The target is the Mu-like prophage FluMu N-terminal domain-containing protein from Acetobacter: MATPPKKPEIDPALEDAKKAFEGSVAVTSNGHDCVVRPGEIIVICRDPGFRRAGIEHKAMKVYKPGELKKHQLETLRTEPKLEIIEVG

The starting nanobody, numbered sequentially rather than by an antibody scheme, is: QLQLVESGGGLVQAGGSLRLSCTASGFTYLMGWFRQGPGKEREFVASILRRSGFLYYADSVKGRFTISRDNAKNTLYLQMNSLKSEDTAVYYCATPSRRIVRINNAANYDYWGKGTRVTVSS

Computed backbone of the complex, before any changes:
């Protein structure tokens, strides 16, 4: 057990990775347990299988930035069966 | 005018527990806890959605803090266990006025309580 530690250098890529995880949120409910990163969008549907904006919605899905088109998101935001949560 | 009243803050030793309460005077879509430590900006702690009951936690408190809500009483709770000195802060209850929010962004919350102070001594 003798691997000597290397002295740390400032690594811009490591610092960028740490910043990318800042502001993440843990989500826990009904068997869902995940970490959601800034810029992602959570869509929760109380009636799984419901279709809106060309999507068949699951109980919960996390969308990466850009996965939902602007017009889709606008439509989903008006839908009472859906809860839209943004992380940022 | 929606009012939020926090209670339950106090002094506790590290490793200890506290339970915070926040009573709302009206209907709320989403309620959350933020905290502000000495010399720091307000940071997200936890929130809960009224209808779905989904729970949201900052990474720094997951596993130690539990948020819950009594919808009949419009009361939000924060059970804080395994407290650390880093948890010392004024804790605020907050709710947005609009339906769609960035859940961990304090600027998206429009109604705030006056806060309750939590001090964790070592």
């Amino acid at each position: 057990m003798a691997t000597p530690p290397k002295k740390p250098e400032i690594d811009p890529a490591l610092e960028d990775a740490k910043k990318a995880f800042e502001g993440s949120v843990a989500v826990t409910s009904n068997g869902h347990d995940c970490v959601v990163r800034p810029g992602e969008i959570i869509v929760i549907c109380r009636d799984p299988g419901f279709r809106r904006a060309g999507i068949e919605h699951k109980a919960m899905k996390v969308y990466k930035p850009g996965e939902l088109k602007k017009h889709q998101l606008e439509t989903l935001r008006t839908e009472p069966k859906l809860e839209i949560i943004e992380v940022g | 005018q929606l009012q939020l009243v926090e209670s339950g803050g106090g002094l506790v030793q590290a490793g200890g527990s506290l339970r915070l309460s926040c009573t709302a005077s009206g209907f709320t879509y989403l309620m959350g806890w933020f905290r502000q430590g000495p010399g720091k900006e307000r940071e997200f702690v936890a929130s809960i959605l009224r209808r779905s009951g989904f729970l949201y936690y900052a990474d720094s408190v997951k596993g130690r803090f539990t948020i819950s809500r009594d919808n009949a009483k419009n009361t939000l709770y924060l059970q804080m266990n395994s407290l650390k000195s880093e948890d010392t802060a004024v804790y605020y209850c907050a709710t947005p006025s609009r339906r769609i929010v960035r859940i961990n962004n304090a600027a998206n919350y429009d109604y705030w309580g006056k806060g309750t102070r939590v001090t964790v001594s070592s």

All structures and binding outcomes here are computed predictions, not measurements.

True or false: compared with the starting design, R99L changes predicted binding very little. False; it deteriorates. Binder Arg99 hydrogen-bonds to the backbone of target Arg77, Glu79 and Leu82. A leucine side chain cannot donate these bonds, which may be why the mutant has no reliable placement on the target.

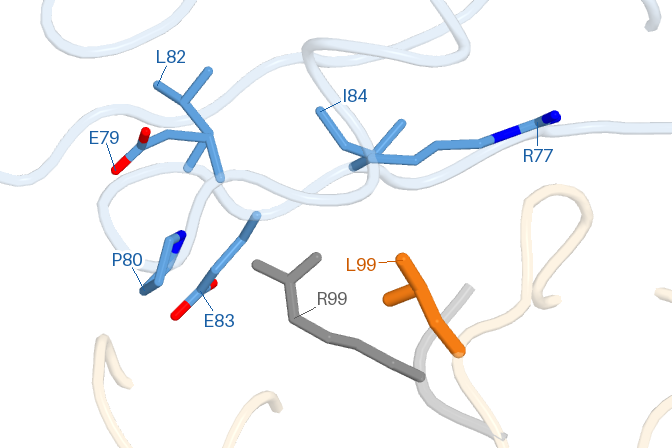
R99L is overlaid on the earlier pose near target Arg77, Glu79 and Leu82, with the old side chain gray, the new one orange and target residues blue. Here and below, any dashes link polar atoms that lie close in one sampled model; some don't hold up in repeat predictions, and the text doesn't count them.

Following I100S, how does the binder compare with the running best? It is predicted to bind better and becomes the running best. Binder Ile100 rests against target Arg77, whereas Ser100 hydrogen-bonds to the backbone of target Ile84. A small polar group seems to suit this accessible backbone.

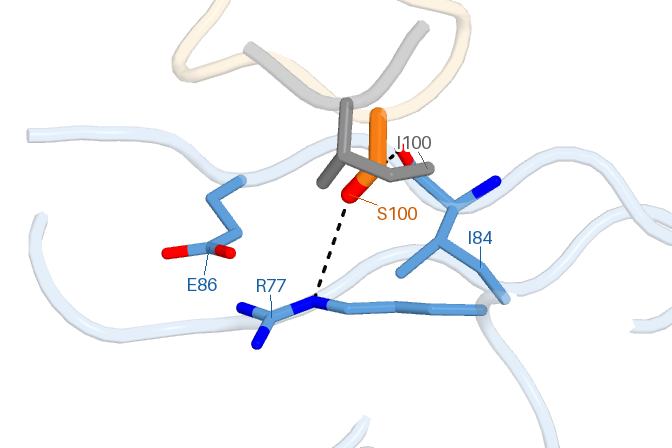
I100S is shown with target Arg77, Ile84 and Glu86.

Do L55I, Y56T and R102K together favour binding or disfavour it? They favour it in the model, and all carry forward. Binder Ile55 keeps the backbone bond to target Thr28. Binder Thr56 retains only target Val25 from tyrosine's hydrophobic contacts, and Lys102 lacks arginine's salt bridge to target Glu86. New bonds from the binder's backbone at Arg51 and Ser52 to target Glu83 may compensate, but no single replacement can be credited.

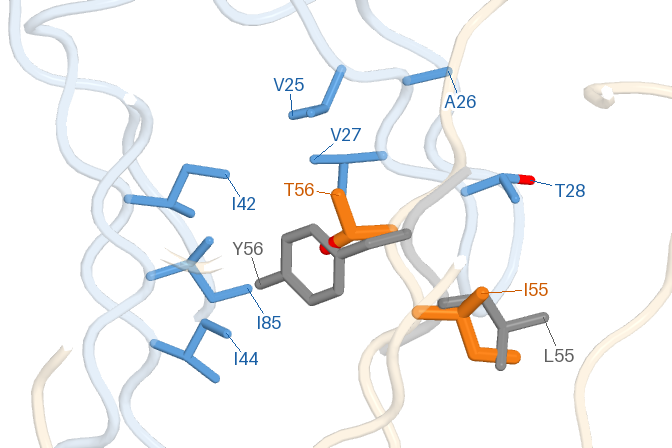
Y56T and L55I are shown with target Val25, Val27, Thr28, Ile42 and Ile85.

If S52T is introduced, does predicted binding go down? Yes, it drops. Binder Ser52 hydrogen-bonds to target Glu83, while Thr52 instead lies against target Ile44 and Met60. Binder Arg51 also loses Glu83, and Ile55 its backbone pairing, suggesting that the added methyl displaces the loop.

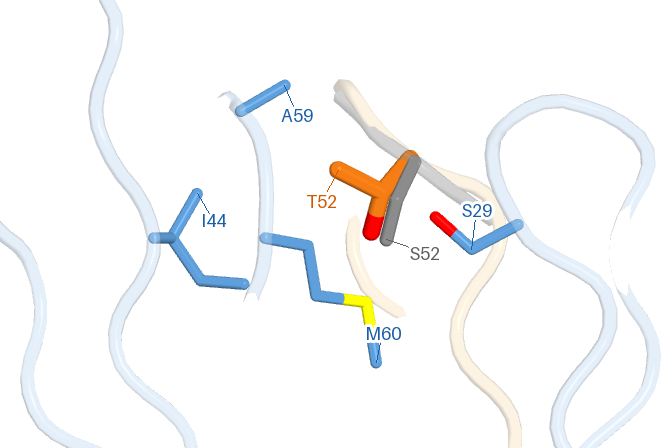
S52T is shown near target Ile44 and Met60, with the old binder overlaid on the new pose.

Do R51M, V101R and N104K bring about stronger binding than that of the running best? No, predicted binding weakens greatly. Binder Arg51 bonds to the target backbone at Pro80, and Asn104 does so at Gly23 and Gly88, while Val101 only grazes target Glu86. The mutant cannot be placed with confidence, so the cause remains unresolved.

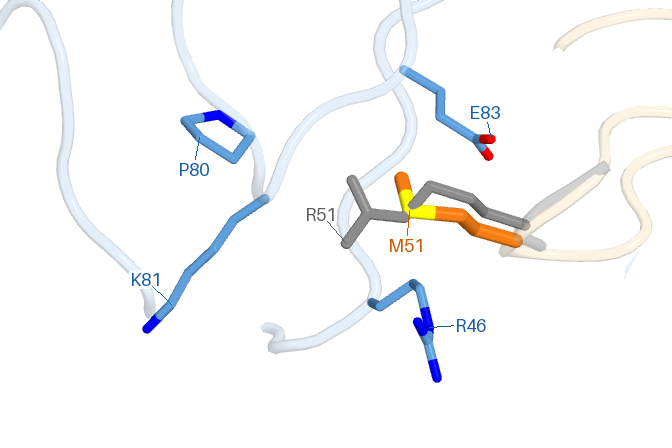
R51M is shown with target Arg46, Pro80 and Glu83.

Gain, loss or no change from L49R, R50H and F54T? A large predicted loss, with no dependable bound structure. Binder Arg50 makes little contact, but Leu49 touches target Glu83 and Ile85, and binder Phe54 covers target Val27, Ser29, Ile44 and Met60. Charged or small polar replacements probably suit this largely nonpolar surface poorly.

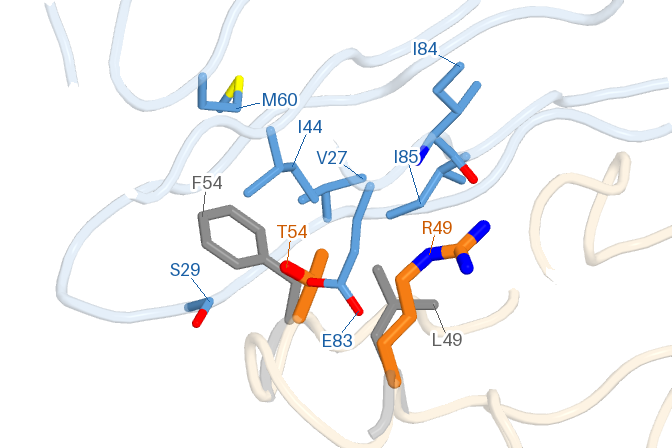
F54T and L49R are overlaid on the earlier pose near target Val27, Ile44, Met60 and Ile85.

True or false: S52R, F54H and S100G together change predicted binding very little. False; it deteriorates sharply, and the mutant's position is uncertain. The binder gives up the serine hydroxyls that bond to target Glu83 and Glu86, and its ring at 54 becomes more polar. Any of these could contribute.

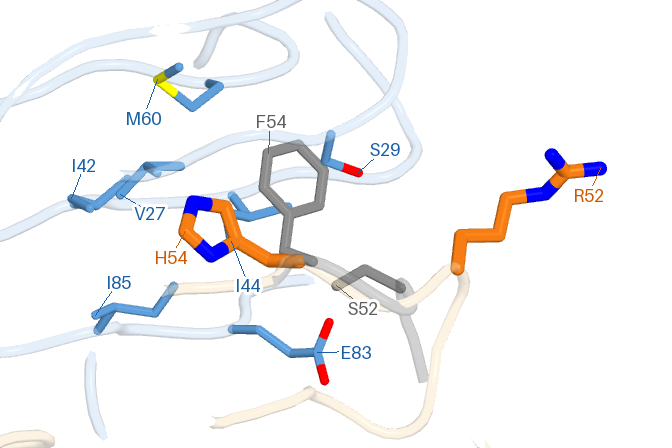
F54H and S52R are overlaid on the earlier pose near target Val27, Ile44, Met60 and Glu83.

Following S52T and G53H, how does the binder compare with the running best? It is predicted to bind worse. Binder Thr52 keeps a hydrogen bond to target Glu83, and binder His53 finds no lasting partner. As with S52T alone, the binder's backbone bonds to Glu83 disappear, so threonine may be enough to explain the loss.

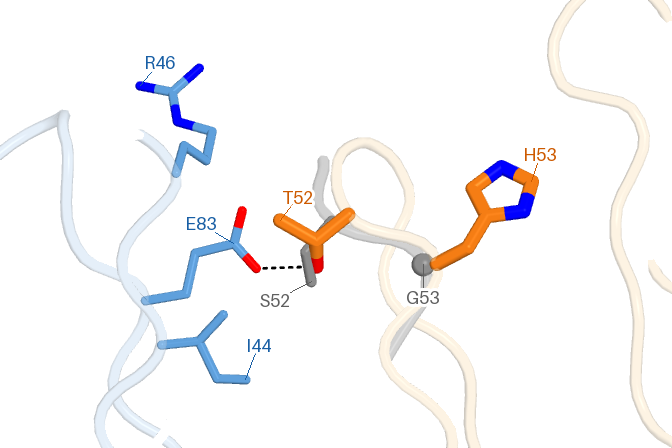
S52T and G53H are shown with target Ile44, Arg46 and Glu83.

Do T56F and V101I favour binding or disfavour it? They strongly favour predicted binding, and this mutant becomes the running best. Where binder Thr56 reaches only target Val25, Phe56 settles against target Val27, Ile42 and Ile85. Binder Ile101 pairs backbone to backbone with target Glu86, which valine only brushes. Hydrophobic burial and strand pairing plausibly both help, though their shares are unknown.

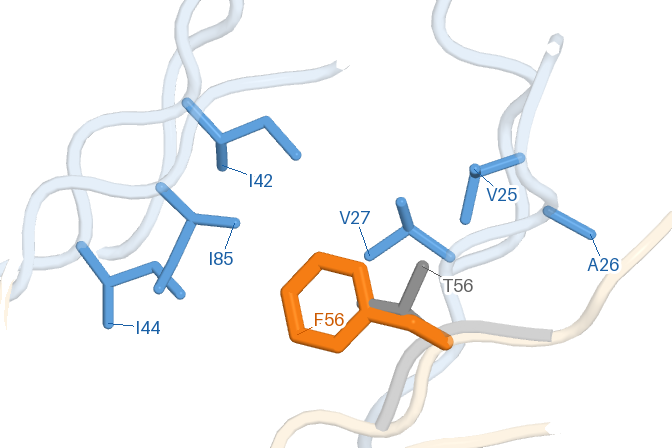
T56F is shown with target Val25, Val27, Ile42 and Ile85.

If N104G is introduced, does predicted binding go down? Yes, it drops. Binder Asn104 bonds to the backbone of target Gly23 and Gly88 and leans on Val25. Glycine keeps none of this, and binder Ile103 also leaves Val25, suggesting that asparagine secures this end of the loop.

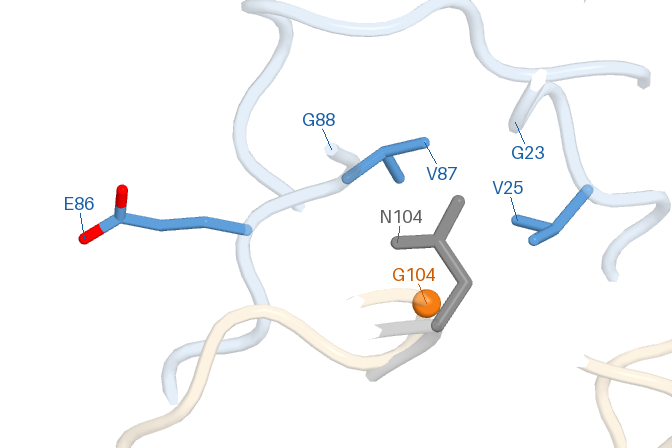
N104G is shown with target Gly23, Val25 and Gly88.

Do F56Y and K102I bring about stronger binding? No, modelled binding weakens greatly. Binder Tyr56 leaves phenylalanine's hydrophobic patch and merely skims target Val25 and Ala26. Binder Ile102 still touches target Glu86 and adds Val87, but offers no complementary charge. Burying a hydroxyl may be costly, although tyrosine occupies the patch in the starting design, and neither replacement is tested alone.

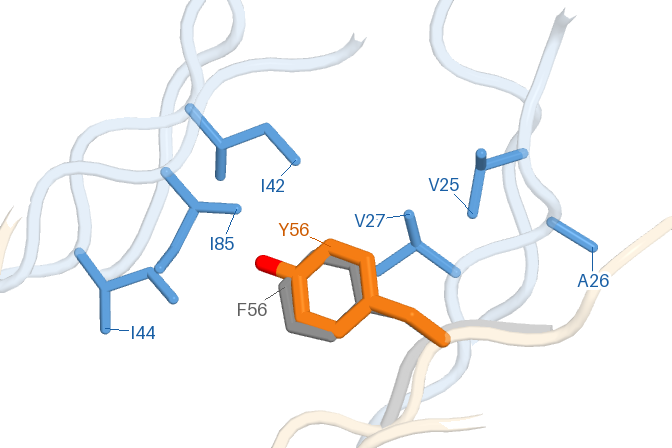
F56Y is shown with target Val25, Ala26, Val27, Ile42 and Ile85.

Gain, loss or no change from S52F, I101L and N104H? A large predicted loss. Binder Leu101 and His104 preserve their predecessors' bonds to the target backbone. Binder Phe52, however, trades serine's bond to target Glu83 for contact with Ile44, Cys45 and Arg46. Binder Leu49 and Phe54 lose target Ile85 and Val27 respectively, so bulk at 52 may be disturbing its neighbours.

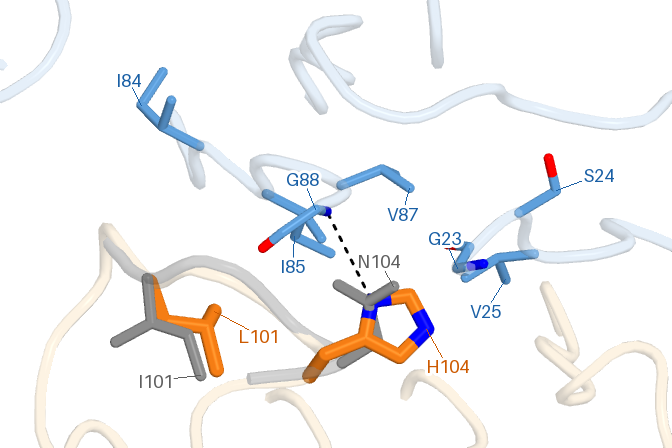
N104H and I101L are shown with target Gly23, Ile84 and Gly88.

True or false: R51G with K102R changes predicted binding very little. False; it deteriorates. Binder Arg102 regains the salt bridge to target Glu86, and Gly51 removes a like charge near target Arg46. Yet the binder's bonds from 51 and 99 to the backbone of target Pro80 and Arg77 vanish. Those losses, or glycine's flexibility, may outweigh the better charge pairing.

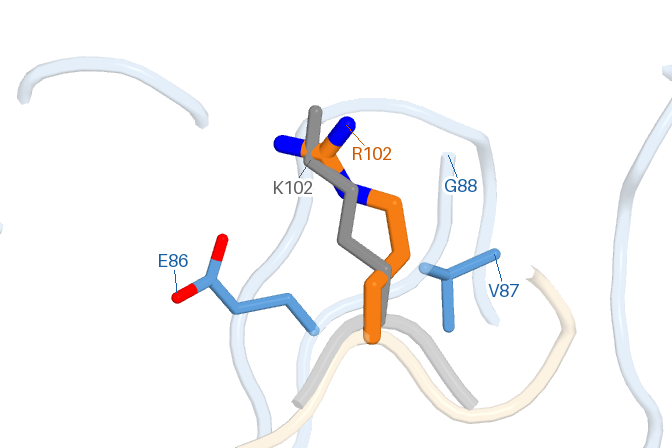
K102R is shown with target Glu86, Val87 and Gly88.

Following S100M and N104I, how does the binder compare with the running best? It is expected to bind worse. Binder Met100 still touches target Arg77 and Ile84, and binder Ile104 still touches target Gly23 and Gly88. The hydrogen bonds that serine and asparagine make to those residues are gone, however, and nonpolar contact appears a poor substitute.

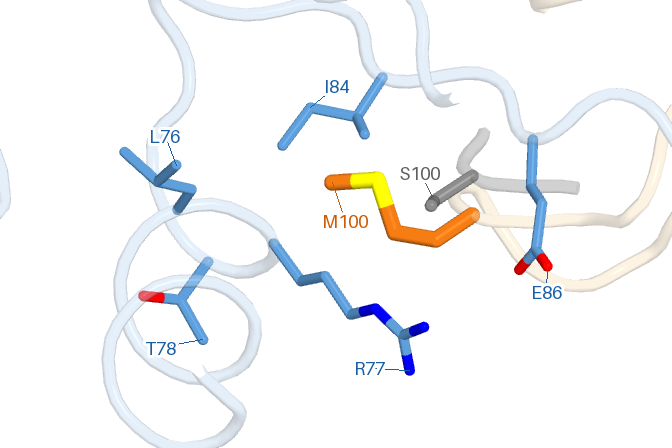
S100M is shown with target Arg77 and Ile84.

Do L49W, I55D and S100Y favour binding or disfavour it? They strongly disfavour it in the prediction. Binder Trp49 and Asp55 keep the existing contacts, but Tyr100 meets target Arg77 and Ile84 without serine's hydrogen bonds. Binder Ser52 loses its bond to target Glu83, and binder Arg99 those to target Arg77 and Glu79, perhaps because the larger rings shift both loops.

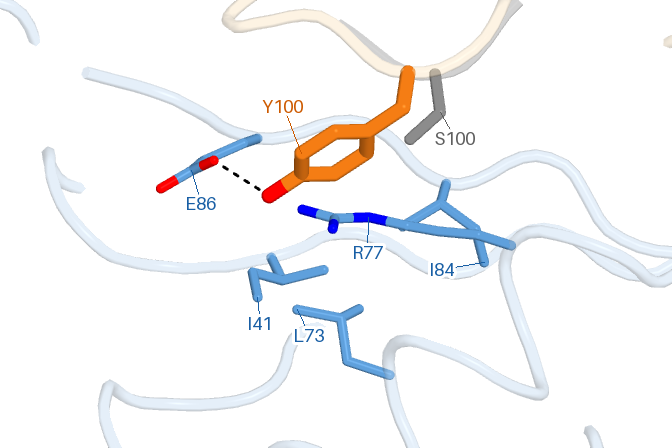
S100Y is shown with target Leu73, Arg77 and Ile84.

If R99H and I103R are introduced, does predicted binding go down? Yes, it drops steeply, and no convincing bound arrangement emerges. Binder His99 probably lacks arginine's reach to the target backbone, echoing R99L. The other replacement puts a charge where binder Ile103 lies against the nonpolar target residues Val25 and Ile85, which may add to the loss.

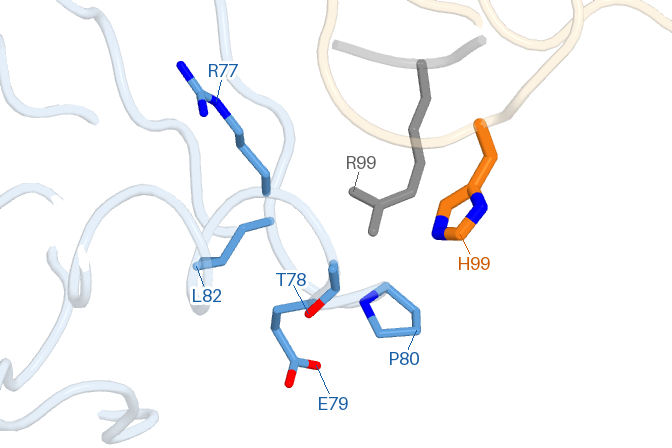
R99H is shown with target Arg77, Glu79 and Leu82.

The best design overall carries L55I, Y56F, I100S, V101I and R102K, has a confidently modelled interface, and is predicted to bind far better than the start: QLQLVESGGGLVQAGGSLRLSCTASGFTYLMGWFRQGPGKEREFVASILRRSGFIFYADSVKGRFTISRDNAKNTLYLQMNSLKSEDTAVYYCATPSRRSIKINNAANYDYWGKGTRVTVSS

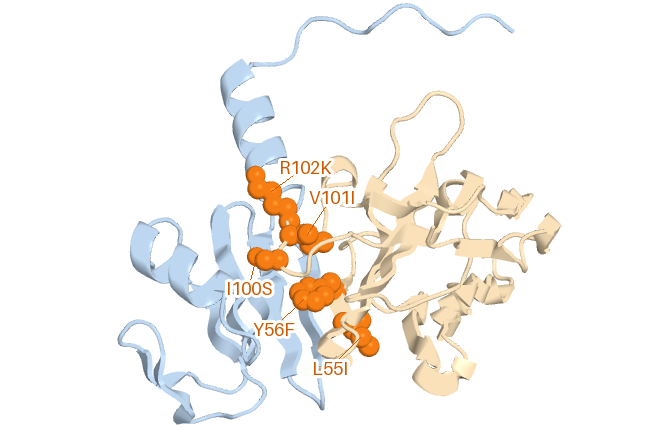
The final complex shows the target in pale blue, the binder in pale orange, and side chains that differ from the start as orange spheres.

The predictions favour a binder that covers the target's hydrophobic strand surface (Val25, Val27, Ile42, Ile44, Met60 and Ile85) with phenylalanines at 54 and 56 and aliphatic side chains at 49 and 103. Backbone pairing accompanies this cover, joining binder 55 and 57 to target Thr28 and Ala26, and binder 101 and 103 to target Glu86.

Around that core, they favour hydrogen-bonding side chains on the binder: a long Arg99 for the target backbone at Arg77, Glu79 and Leu82, a small Ser52 for target Glu83, Ser100 for target Arg77 and Ile84, and Asn104 for target Gly23 and Gly88. Single replacements support these polar choices, while the hydrophobic preferences and the value of binder Arg51 are inferred from combined ones. The predictions discourage added bulk at 52 or 100, shorter side chains at 99, loss of hydrogen bonding at 104, and charged or polar groups over the hydrophobic patch.